The target is a tetratricopeptide-like helical protein from Eurotiales.

Target sequence: MARTYAIYTMTHLRAEKPYEASVALKKCWDLQNLTEEQIVNSKYPKHSGNIVLLARVKYTQGWKQEALRLASRTISIRREVYGDKGPRVADSMFLVARILVTADDNISAAKMLRAIVDMSRGVSEMQGHLARELWFLGASERRLGNAVSVEQFKVEAVNVHNKLSG

Starting nanobody, numbered sequentially along the chain: QVQLVESGGGLVQPGRSLRLSCAASGYDIEFFNMAWYRQAPGKQRELVASILADDTTKYADSVKGRFTISRDNGKNTVYLQMNSLKPEDTAVYYCNVKDLDYWGQGTQVTVSS

All structures and binding outcomes here are computed predictions, and none has been checked by experiment.

The first candidate makes three changes: F31Y, D99T and Y102W. In the starting binder, Phe31 of CDR1 lies against target Lys111, Met112 and Ala115, while in CDR3 Asp99 sits near the like-charged target Asp105 and Tyr102 rests on target Arg69. The modelled interaction gets stronger, and all three are kept. Tyr31 also reaches target Met93, Thr99 hydrogen-bonds to Asp105, and Trp102 stays on Arg69. Relief of charge repulsion and wider packing are both plausible causes.

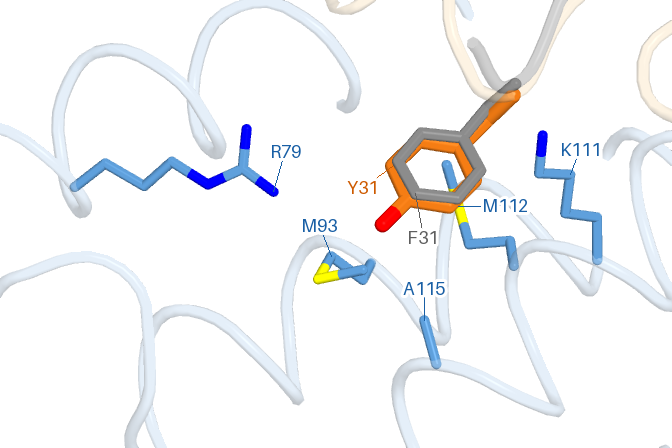
F31Y beside target Met93, Lys111, Met112 and Ala115, with the old side chain gray, the new one orange and target residues blue. Dashes in these pictures mark polar contacts in a single prediction; only those that persist from model to model count as bonds in the text.

Y27H alters a CDR1 residue that only grazes target Ser72 and Ser76. The change is computed to be neutral and is not kept. Histidine makes the same faint contacts, so the choice of ring seems to matter little.

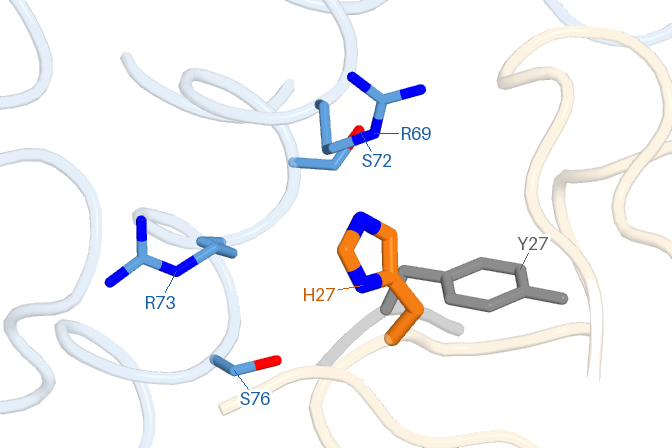
Y27H near target Ser72 and Ser76.

A53Y enlarges a CDR2 residue that nestles against target Ile107 and Ser108 and hydrogen-bonds through its backbone to target Lys111. This is computed to be strongly unfavorable. No reliable binding arrangement emerges, probably because a ring cannot fit where the backbone comes so close to the helix.

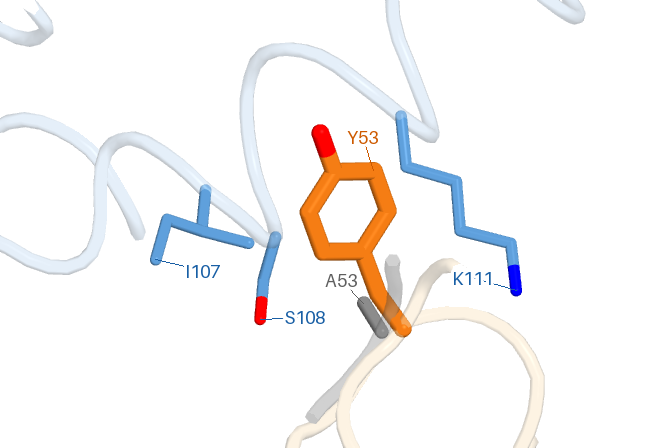
A53Y with target Ile107, Ser108 and Lys111.

Y27G, D28A and Y31V shrink three CDR1 side chains. Tyr27 is peripheral, but Asp28 forms a salt bridge with target Arg79, and Tyr31 covers the target patch around Met112. The modelled interaction gets much weaker, and the binder has no dependable placement. Losing so much contact surface is a likely cause, though no single change can be blamed.

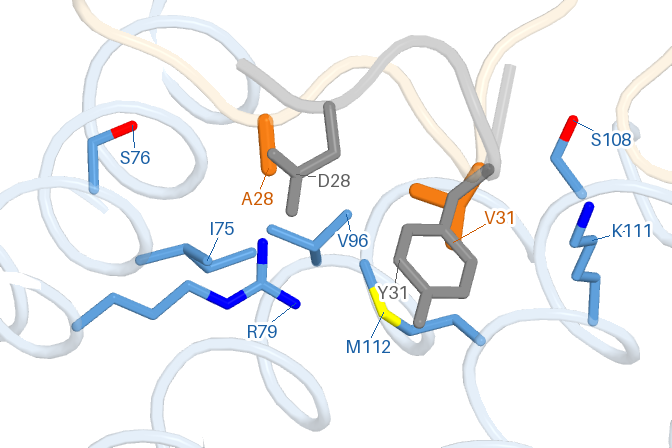
Y31V and D28A with target Arg79, Lys111 and Met112.

D28Y, on its own, trades the salt bridge to target Arg79 for an aromatic ring. It is computed to be favorable and joins the best design so far. Tyr28 lies across target Ile75, Ser76 and Arg79. Elsewhere, binder Asp101 gains backbone hydrogen bonds to target Gln65 and Arg69, while Thr99 loses its bond to target Asp105. An exposed salt bridge competes with water, so a ring that buries helix surface may be worth more.

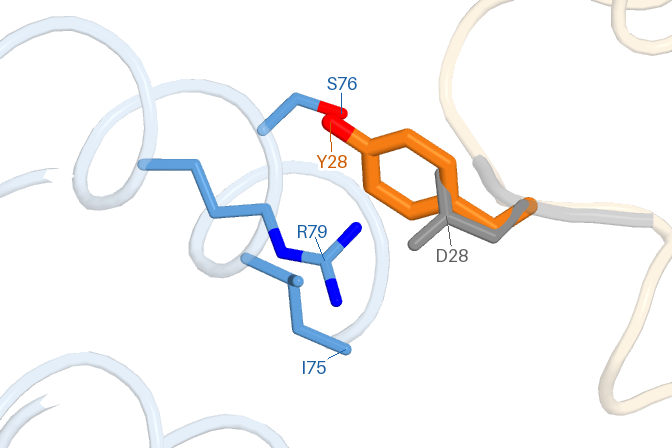
D28Y with target Ile75, Ser76 and Arg79.

The next candidate combines Y28F, F32Y and D101E. Binder Tyr28 and Asp101 hold the contacts just described, and Phe32 of CDR1 rests on target Leu100. The modelled interaction gets weaker. Phe28 preserves the tyrosine's packing, but Tyr32 leaves that leucine to hydrogen-bond with target Ser72, and Glu101 loses the bond to Gln65. The altered contacts point more toward positions 32 and 101, without isolating either.

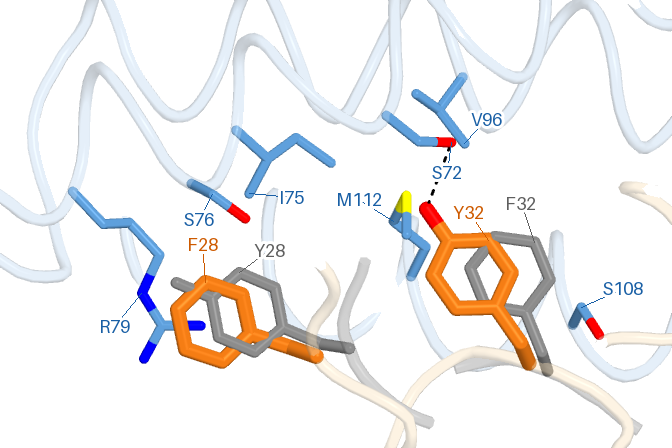
Y28F and F32Y among target Ser72, Ile75, Ser76 and Arg79.

F32D puts a carboxylate in place of the ring that touches target Leu100. The computed effect is highly unfavorable, with no trustworthy complex. The change presumably removes nonpolar packing and places a charge where water has poor access.

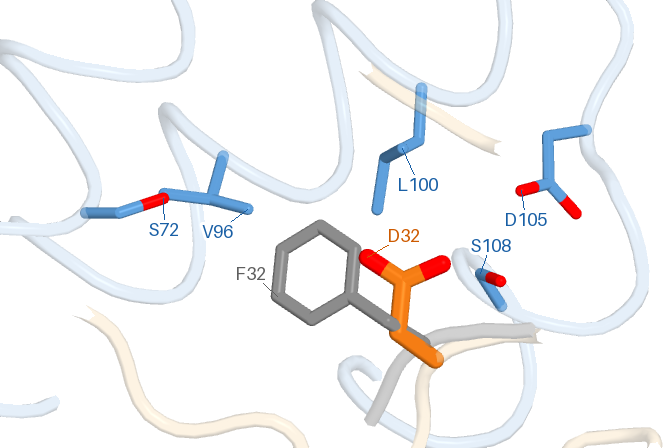
F32D laid onto the earlier design's pose, near target Val96, Leu100 and Asp105.

D54N removes the charge from a CDR2 residue lying against target Ile107. The modelled interaction is essentially unchanged, so Asp54 stays. Asparagine makes the same contact, suggesting that the charge contributes little.

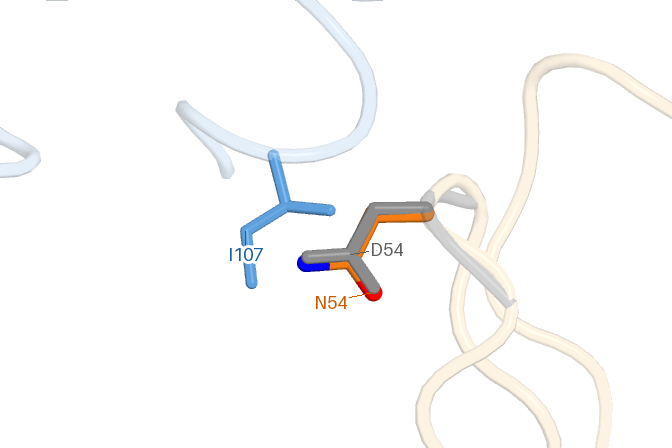
D54N beside target Ile107.

N33V replaces the CDR1 amide that hydrogen-bonds to target Asp105 and Ser108. A much weaker modelled interaction results. Valine hardly reaches either residue, and binder Leu52 and Ala53 also lose some packing. With no polar group, valine cannot supply the bonds that probably help seat the binder.

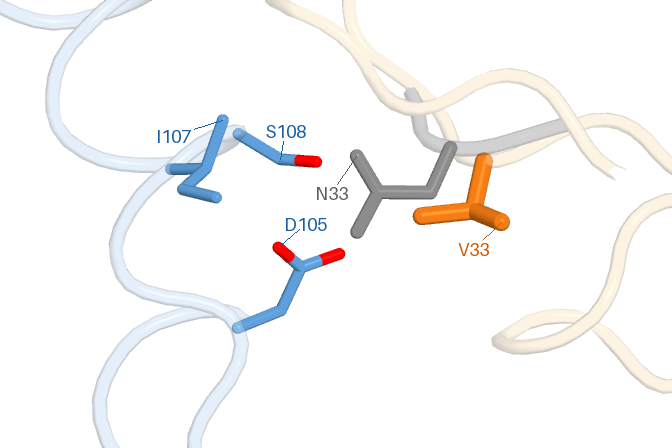
N33V with target Asp105, Ile107 and Ser108.

Y27N, F32L and D101Y together alter the peripheral Tyr27, the ring on target Leu100, and the residue whose backbone bonds to target Gln65 and Arg69. The set is computed to be very unfavorable. Asn27 gains packing and a backbone bond at target Arg79, but binder Tyr28 slips off Ser76 and Arg79. Leu32 no longer meets the target leucine, and Tyr101 loses both bonds. These losses appear to outweigh the gains.

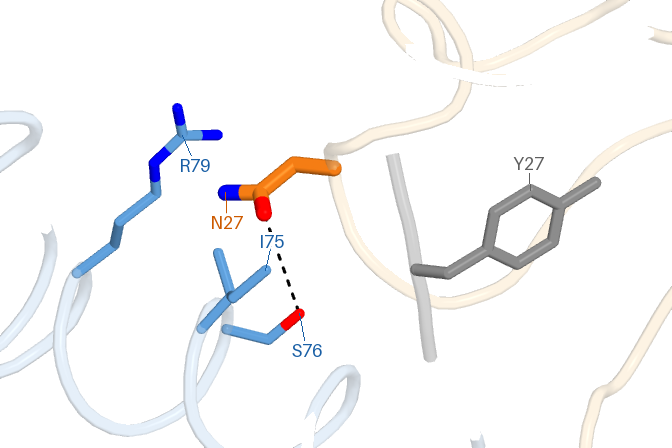
Y27N with target Ile75, Ser76 and Arg79, the old binder laid onto the new pose.

L100F enlarges the binder's CDR3 leucine, which contacts target Gln65 and Leu68. The change is computed to be about neutral and is set aside. The ring extends to target Leu100 and Ala103, but binder Asp101 loses its backbone bond to target Arg69, which may offset the extra packing.

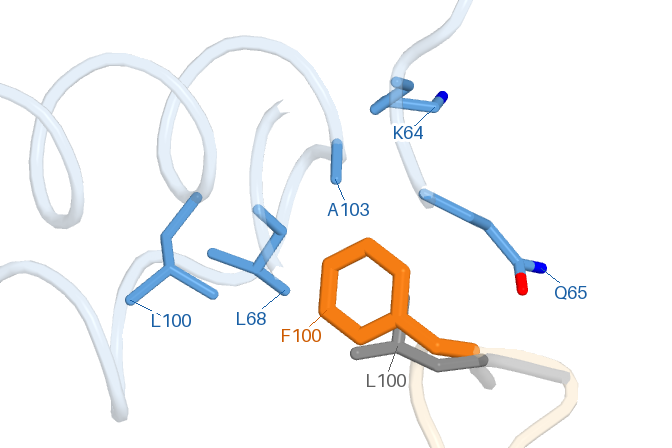
L100F with target Gln65, Leu68, Leu100 and Ala103.

Y31W, D54M and W102G touch all three binder loops. Tyr31 covers the target's Met112 patch, Asp54 meets target Ile107, and Trp102 lies on target Leu68 and Arg69. The modelled interaction weakens sharply, and no convincing complex forms. Crowding at position 31 or loss of the ring at 102 could be responsible, and the methionine cannot be judged separately.

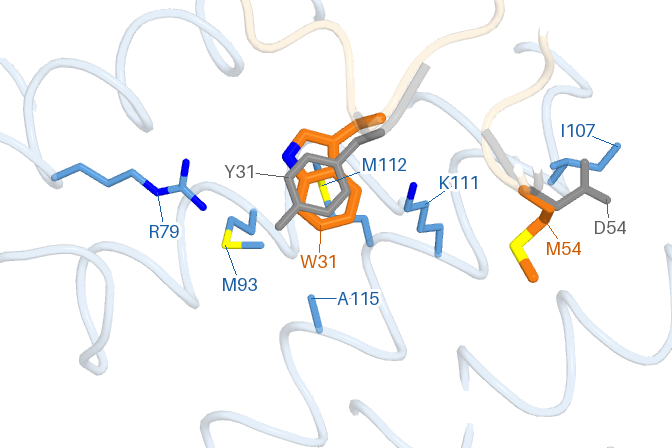
Y31W and D54M with target Met93, Ile107, Lys111 and Met112.

T99Q lengthens a CDR3 residue that now just brushes target Gln65. The modelled interaction holds about level, and Thr99 remains. Gln99 hydrogen-bonds to target Asp105 and Ser108, while binder Asn33 loses its bonds to the same pair. One amide apparently substitutes for the other, with no net gain.

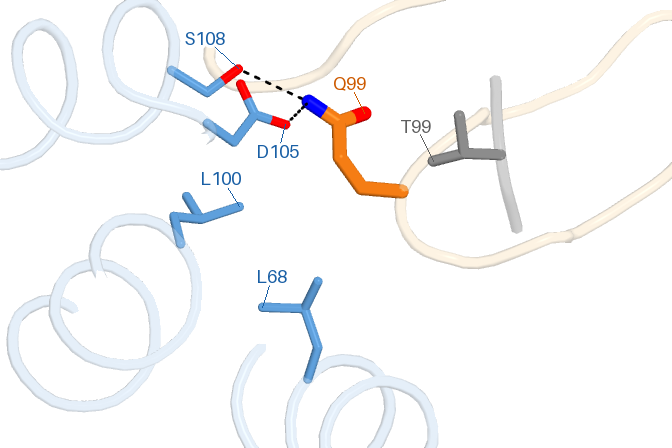
T99Q with target Asp105 and Ser108, the old binder laid onto the new pose.

Another candidate joins I29S and K98I with L100F. Ile29 in CDR1 and Lys98 in CDR3 have no lasting target contact, while binder Leu100 meets target Gln65 and Leu68. The combination is computed to be favorable and becomes the best design so far. Phe100 again reaches target Leu100 and Ala103, and binder Arg71 no longer sits near the like-charged target Lys111. Since L100F alone is neutral, the gain seems to need at least one of the other changes. Neither Ser29 nor Ile98 touches the target steadily, so an effect on loop shape is only a guess.

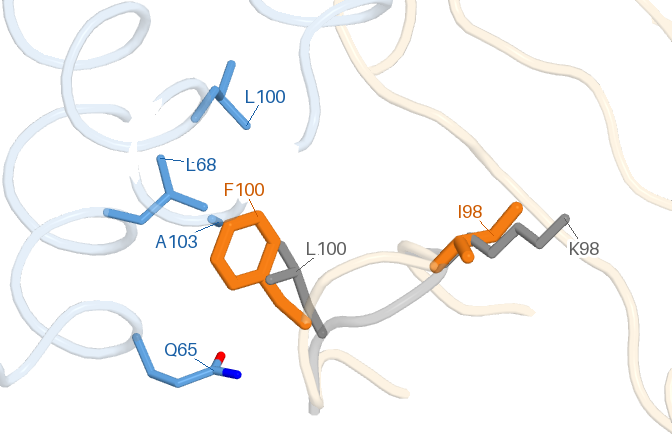
L100F and K98I with target Gln65, Leu68, Leu100 and Ala103.

G26F, E30W and F100N come next. Binder Gly26 skims target Ser72, Arg73 and Ser76, the Glu30 backbone bonds to target Lys111, and Phe100 covers the largely nonpolar patch around target Leu68. The modelled interaction gets far weaker, leaving the binder's position unresolved. Two bulky additions may disturb CDR1, and asparagine is a poor match for that patch.

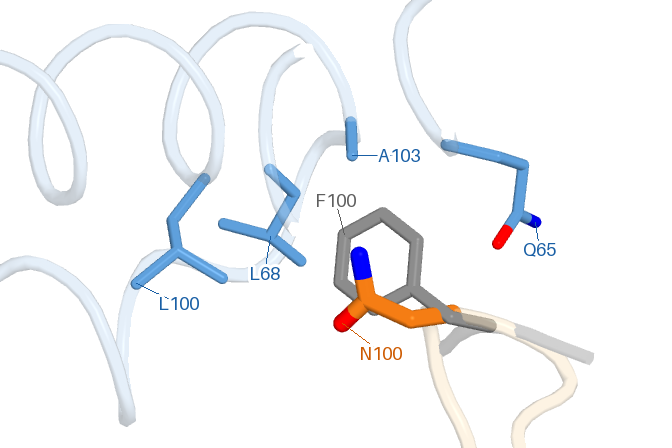
F100N laid onto the earlier design's pose, with target Gln65, Leu68, Leu100 and Ala103.

Y27F, A53M and T99V alter two lightly engaged binder residues, Tyr27 and Thr99, along with the alanine set against target Ile107, Ser108 and Lys111. They are computed to be strongly unfavorable, yielding no credible arrangement. Methionine is the leading suspect, because enlarging Ala53 to tyrosine has the same effect alone.

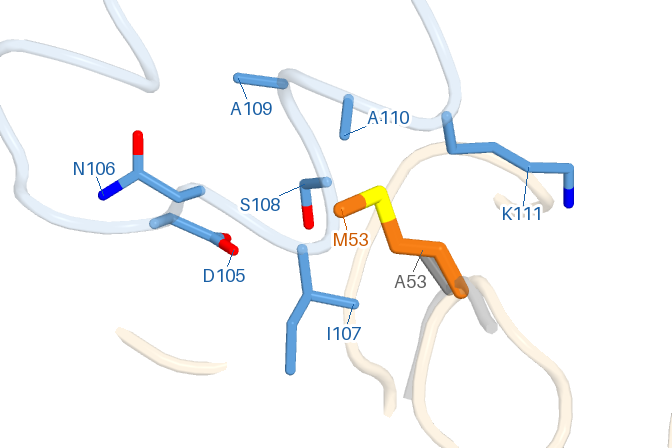
A53M laid onto the earlier design's pose, with target Ile107, Ser108 and Lys111.

D54Y, F100Y and D101T change the contact with target Ile107, the ring on the Leu68 patch, and an aspartate that now forms a salt bridge with target Arg69 besides its backbone bond to Gln65. Here the modelled interaction gets much weaker. Tyr54 adds hydrogen bonds to target Arg114 and the Lys111 backbone, but Tyr100 loses target Ala103, Thr101 keeps neither polar link, and binder Ala53 comes off target Ser108. The new CDR2 bonds seemingly cannot repay those losses.

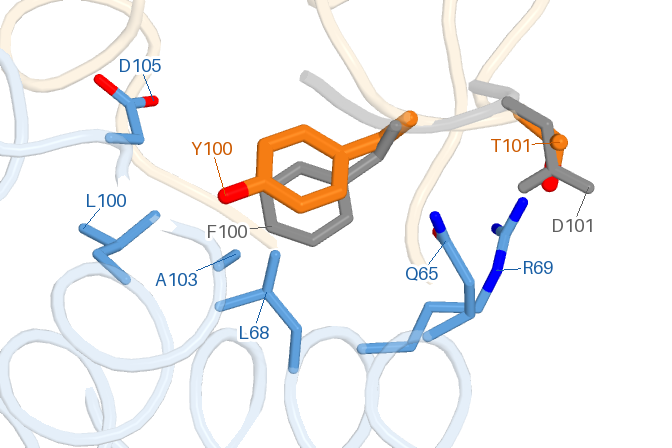
F100Y and D101T with target Gln65, Leu68, Arg69 and Ala103.

The best design overall carries D28Y, I29S, F31Y, K98I, D99T, L100F and Y102W. Its modelled interaction is far stronger than the starting nanobody's, although the predicted interface is only moderately certain.

Final sequence: QVQLVESGGGLVQPGRSLRLSCAASGYYSEYFNMAWYRQAPGKQRELVASILADDTTKYADSVKGRFTISRDNGKNTVYLQMNSLKPEDTAVYYCNVITFDWWGQGTQVTVSS

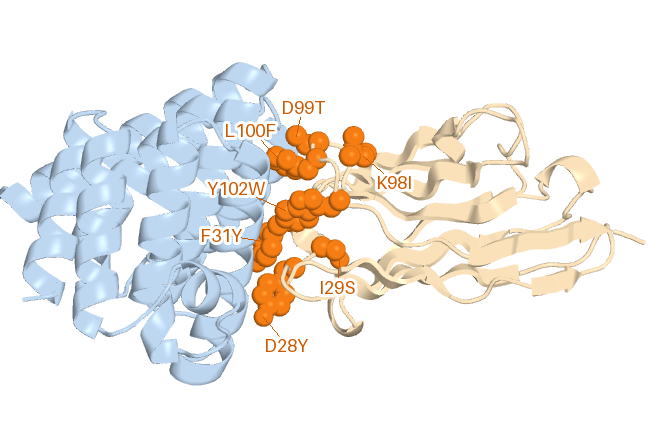
The final complex, with the target pale blue, the binder pale orange and the changed side chains as orange spheres.

Against this target, the predictions favor aromatic side chains spread over its helices: binder Tyr28 on target Ile75 and Arg79, Tyr31 on Met93 and Met112, Phe32 and Phe100 on Leu68 and Leu100, and Trp102 on Leu68 and Arg69. Polar partners complete the interface, with a binder amide such as Asn33 facing target Asp105 and Ser108, and binder Asp101 linking to target Gln65 and Arg69. Binder position 53 appears to need a small side chain, while positions 27, 54 and 99 each tolerate a modest substitution. The predictions argue against bulk at 53, a negative charge at 32, a nonpolar replacement at 33, and new contacts that come at the cost of established ones.